# A Nanobody for a MoaD/ThiS Family Protein, One Side Chain at a Time

Let us begin with a glutamate, the second of two that sit side by side on a helix of our target, a MoaD/ThiS family protein from Pyrodictiaceae. Leucines, alanines and an asparagine follow along that helix, and the loops nearby each hold an arginine.

Here is the target: MNVLVNSNYYLRKLREGRLANINRQSQQDNTTIEVEVIGSLSAKLRTTKLVFSVKGRITVEELLALLANKLTSIFHNARPKPGILIFINGRDYRVYSKDELLGDRLKVVIIQVFHGG

And here is the starting nanobody: EVQLLESGGGLVQPGGSLRLSCAASGRTEFLLFMGWFRQAPGKGREFVATIVTGSGSTYYGDSVKGRFTISRDNSKNTAYLQMNSLRAEDTAVYYCAARSSLSDVVNRPELYKYWGQGTQVTVSS

Every structure and binding effect we will discuss, however believable, was computed and not measured. Residues are numbered sequentially along each chain, without an antibody numbering scheme. Each variant made one replacement in the parent sequence, meaning the best design up to that point. The first parent could not be placed on the target with confidence.

## 1. F30M

What F30M did to predicted binding, relative to the parent sequence, was reduce it. This replacement in the binder's CDR1 traded an aromatic ring for a flexible, still hydrophobic chain. Neither version had a reliable placement, so there were no contacts to explain the drop. F30 stayed.

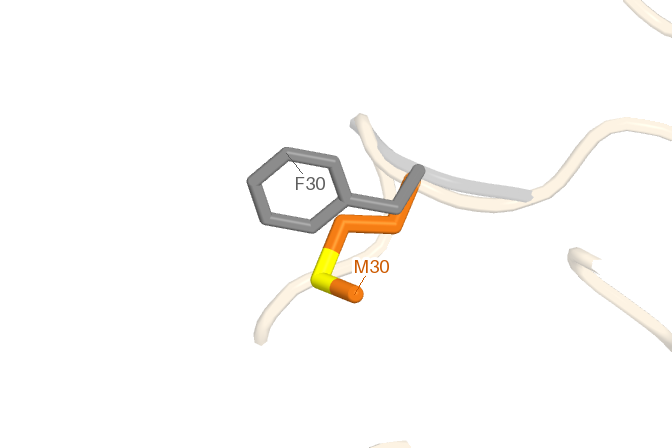
F30M, with the old binder laid onto the new pose and no target residue close enough to draw; close-ups show the old side chain in gray, the new one in orange and target residues in blue. Dashes in these pictures mark polar contacts in a single prediction; the discussion ignores those that don't recur across predictions.

## 2. D104I

According to the prediction, the D104I variant bound the target worse than the parent sequence. A negative charge in CDR3 gave way to a branched hydrocarbon. Again, both placements were too uncertain to tell us why, and the aspartate remained.

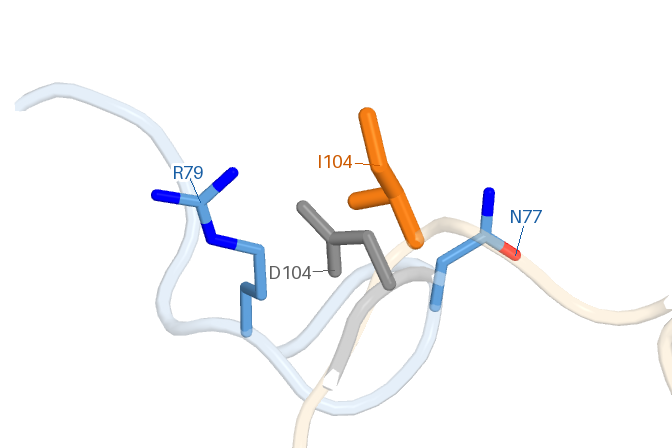
D104I, shown with target residues N77 and R79.

## 3. D104K

In this binder, D104K hardly altered predicted binding. With the charge reversed, the model did settle on a placement, in which the lysine lay against the target's R79. Two positive side chains make unpromising neighbours, which may be why that contact brought no advantage. The parent sequence was unchanged.

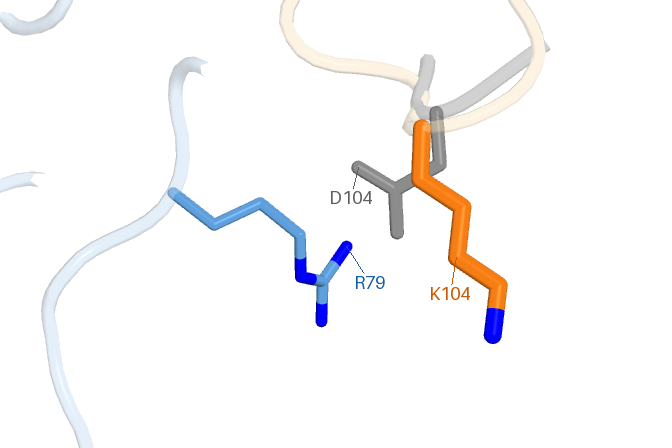
D104K, shown with target residue R79.

## 4. L102T

L102T left the nanobody a stronger predicted binder. Where the parent had no dependable pose, the new threonine in CDR3 rested against the target's E61, on the helix, and A78, in a loop. A smaller, more polar side chain plausibly suited a spot beside a carboxylate. This variant became the parent sequence.

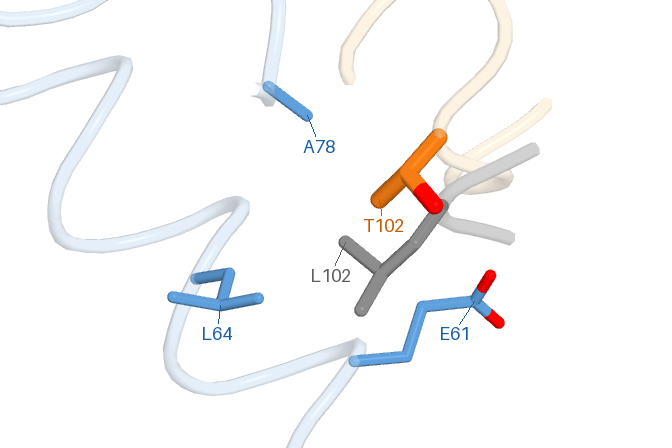
L102T, shown with target residues E61, L64 and A78.

## 5. S100L

The computed effect of S100L on binding was essentially nothing. The CDR3 serine had only grazed the target's E61 and A65. Leucine made fuller contact with E61, and the binder's L32 picked up A65. Extra contact, then, did not automatically help, perhaps because a hydrocarbon has little to offer a glutamate. S100 was retained.

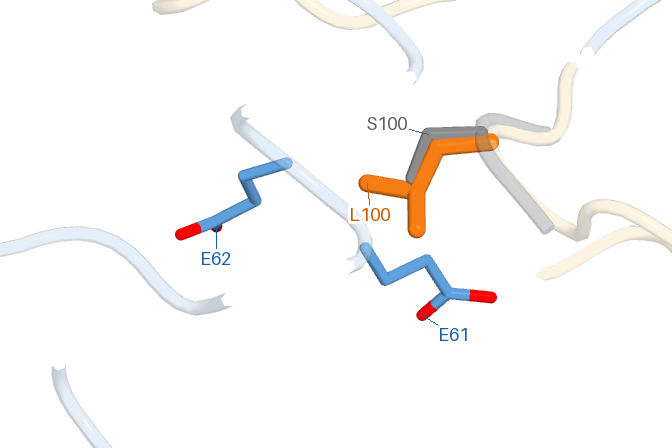
S100L, with the old binder laid onto the new pose, shown with target residues E61 and E62.

## 6. F30I

The F30I variant was predicted to bind far worse than the parent sequence. By now we could see what the phenylalanine did: it nestled against the target's V54, I58, E62 and L66, a largely hydrophobic patch. With isoleucine, the binder could no longer be placed reliably. Hydrophobicity alone was evidently insufficient, and branching right beside the backbone may have been an awkward shape here. The replacement was dropped.

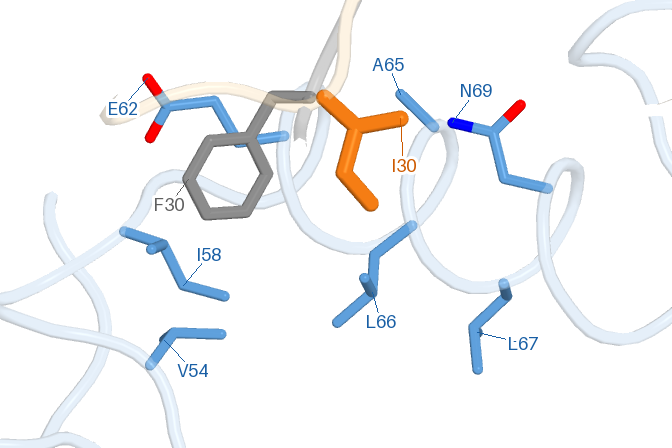
F30I, laid onto the earlier design's pose, shown with target residues including V54, I58, E62 and L66.

## 7. L32A

In this binder, L32A greatly boosted predicted binding. The CDR1 leucine had pressed against the target's N77 and A78, whereas alanine just brushed A65 and A78. Notice what happened elsewhere: the binder's T102 gained a hydrogen bond to the target's E61. One reading is that the leucine had been in the way, and trimming it let the neighbouring loop seat better. A32 joined T102 in the parent sequence.

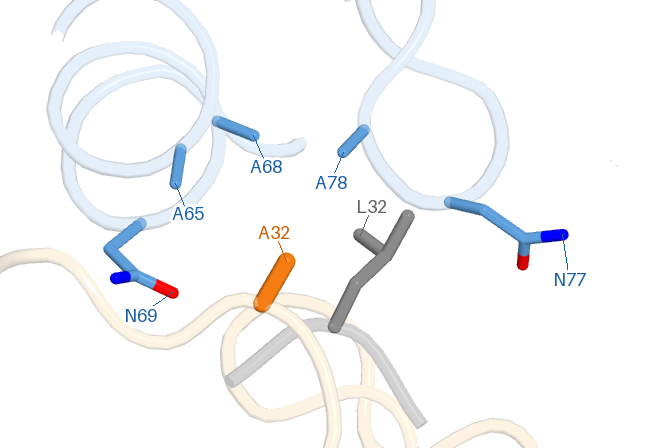
L32A, shown with target residues A65, A68, N69, N77 and A78.

## 8. T102N

T102N left the nanobody about an equally good binder in the prediction. Threonine had hydrogen-bonded to the target's E61 through both backbone and side chain, while contacting L64 and A78. Asparagine gave up those bonds and lay against A78 and R79. The contacts do not explain the tie, but it suggests that another small polar residue could serve. T102 stayed.

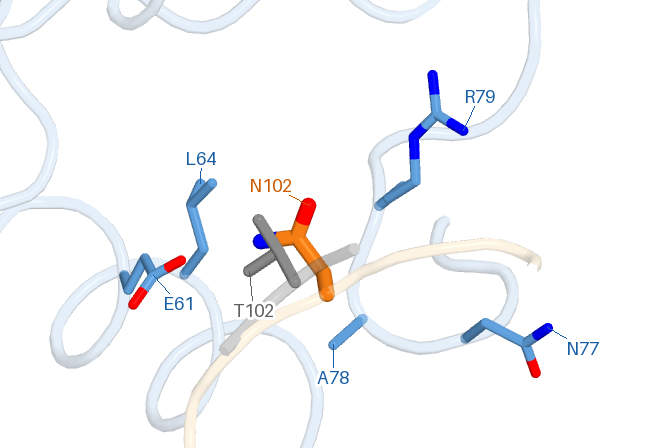
T102N, shown with target residues E61, L64, N77, A78 and R79.

## 9. F30L

What F30L did to modelled binding was improve it. Of the ring's target partners, V54, I58, E62 and L66, leucine kept only E62. Meanwhile the binder's R27 gained a salt bridge with E62 and a hydrogen bond to the backbone of the target's R57. The smaller residue may have let CDR1 settle so that the arginine could reach. Since methionine and isoleucine had both fared poorly, albeit in earlier parents, leucine's particular shape probably mattered as well. L30 was carried forward.

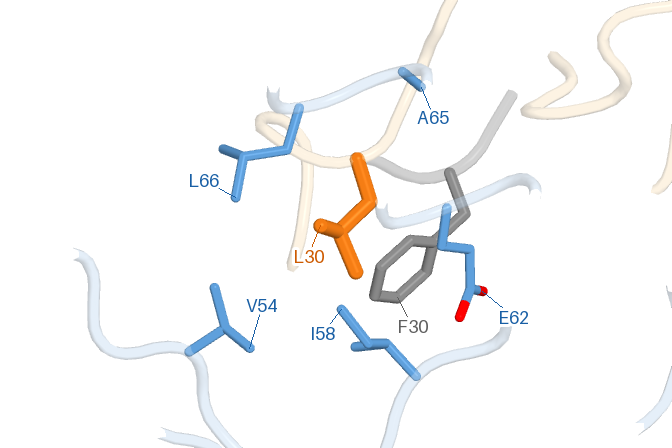
F30L, shown with target residues V54, I58, E62, A65 and L66.

## 10. L30R

According to the prediction, the L30R variant bound far worse than the parent sequence. Leucine had rested on the target's E62, so you might have expected a salt bridge from arginine. Instead, the model lost any trustworthy placement. A likely difficulty was fitting a long, charged group so near the target's I58 and L66. Leucine stayed.

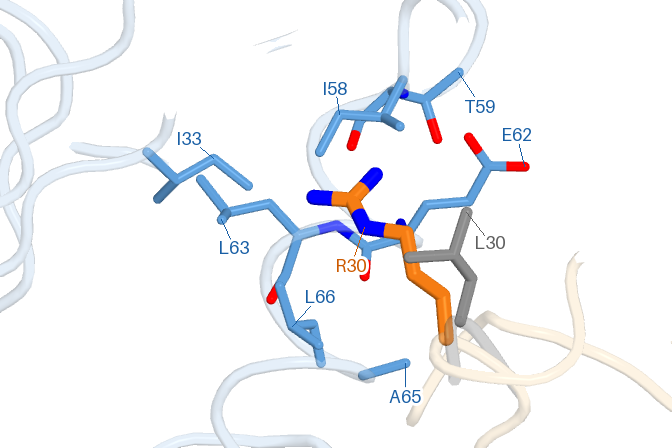
L30R, laid onto the earlier design's pose, shown with target residues including I58, E62, A65 and L66.

## 11. L30K

In this binder, L30K sharply reduced predicted binding. Lysine is slimmer than arginine, yet leucine's contact with the target's E62 again gave way to an uncertain pose. Together, the two variants suggested that the hydrophobic surroundings counted for more than the nearby acid, which already had the binder's R27 as a partner. We still had the same parent sequence.

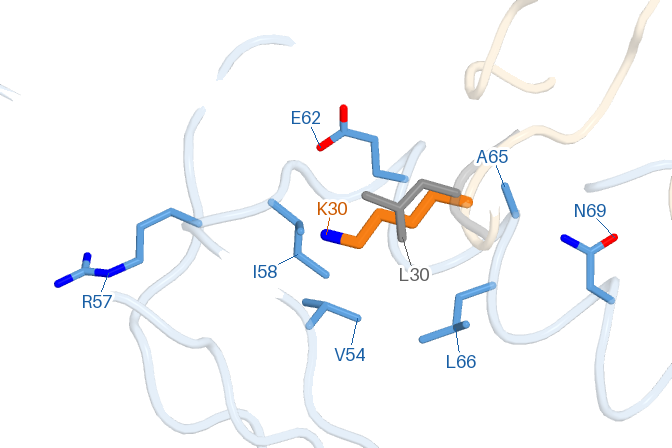
L30K, laid onto the earlier design's pose, shown with target residues including V54, I58, E62 and L66.

## 12. T102L

T102L left the nanobody a weaker binder in the model. The restored leucine kept the backbone hydrogen bond to the target's E61 and the contacts with E61, L64 and A78, losing only the side-chain hydrogen bond. That bond was unlikely to be the whole story, because asparagine had managed without it. A preference for a small polar side chain would fit all three residues. Threonine was kept.

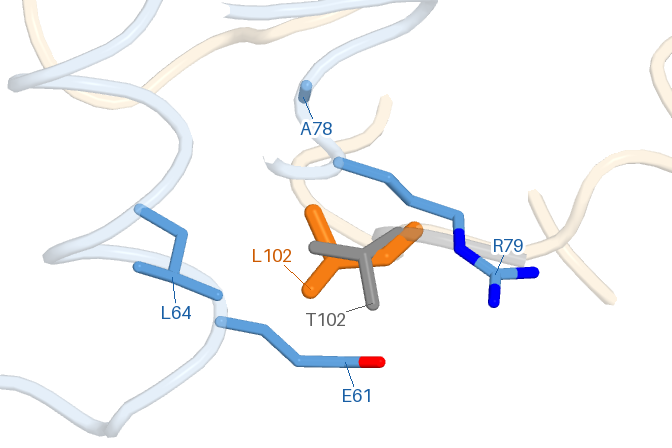
T102L, shown with target residues E61, L64, A78 and R79.

## 13. K113Q

What K113Q did to predicted binding was reduce it severely. This CDR3 lysine had made only glancing contact with the target's E62, and glutamine made no lasting contact at all. Yet the pose shifted: the binder's L30 gained contact with the target's L66, and R27 lost its salt bridge to E62. The lysine's charge may have helped orient the binder over the acidic helix, or it may have supported the loop's shape. K113 remained.

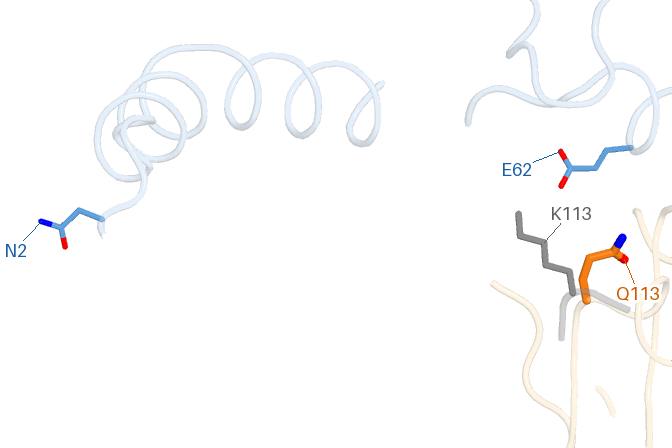
K113Q, shown with target residues N2 and E62.

## 14. V52L

The V52L variant was expected to bind worse than the parent sequence. Both valine and leucine, here in CDR2, lay against the target's N77. The difference appeared elsewhere, as the binder's T102 lost a hydrogen bond to the target's E61. The extra bulk may have nudged the binder out of its best seating. Valine stayed.

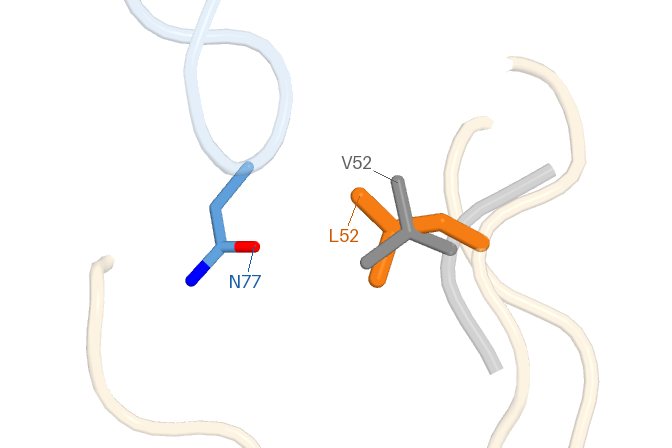
V52L, shown with target residue N77.

## 15. R27Y

In this binder, R27Y drastically reduced computed binding. The CDR1 arginine had hydrogen-bonded to the backbone of the target's K55 and R57 and formed a salt bridge with E62. With tyrosine, no convincing placement remained. A neutral ring with one hydroxyl presumably could not stand in for a charged group with several hydrogen-bond donors. R27 was retained.

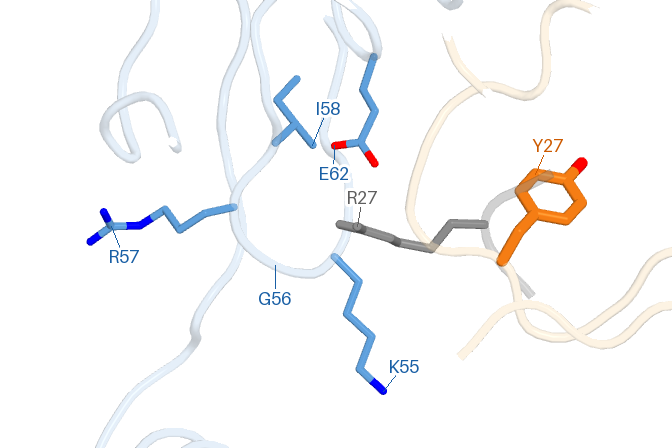
R27Y, laid onto the earlier design's pose, shown with target residues K55, G56, R57, I58 and E62.

## What the target asked for

The best design overall was the variant from section 9, carrying F30L, L32A and L102T. It was predicted to bind far better than the starting nanobody, with a confidently modelled interface.

Here is its sequence: EVQLLESGGGLVQPGGSLRLSCAASGRTELLAFMGWFRQAPGKGREFVATIVTGSGSTYYGDSVKGRFTISRDNSKNTAYLQMNSLRAEDTAVYYCAARSSTSDVVNRPELYKYWGQGTQVTVSS

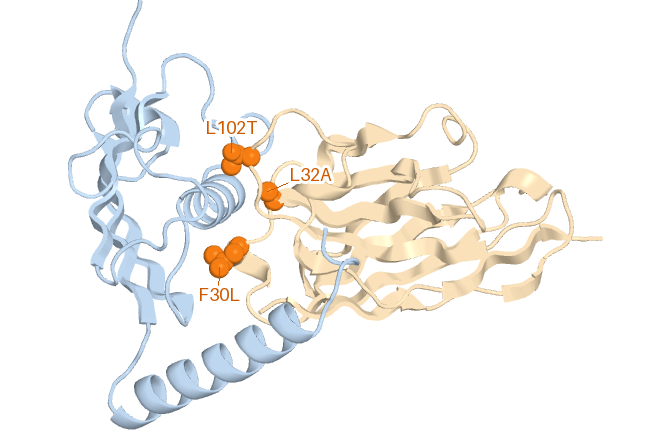
The whole final complex, with the target in pale blue, the binder in pale orange and the side chains that differ from the start as orange spheres.

So, back to our opening glutamate, the target's E62. The binder's R27 paired with it, L30 and S100 rested against it, and K113 lay at its edge. Next door, the target's E61 hydrogen-bonded with T102.

Further along, the target's N69 formed hydrogen bonds with the binder's T53 and the backbones of E29, L31 and G54. The target's N77 met F33 and V52 and hydrogen-bonded with Y59, while its R79 formed a salt bridge with D104. Of these binder positions, only 52 and 104 were varied, and 104 only before the pose had settled.

The predictions favored arginine at binder position 27 and lysine at 113, both near the acidic helix. They favored leucine at 30, the small alanine at 32, valine over leucine at 52, and a small polar residue, threonine or asparagine, at 102. They argued against positive charge or isoleucine at 30, leucine at 32 or 102, and giving up either charge at 27 or 113. Above all, they favored side chains modest enough to let the polar contacts with the target's E61 and E62 form.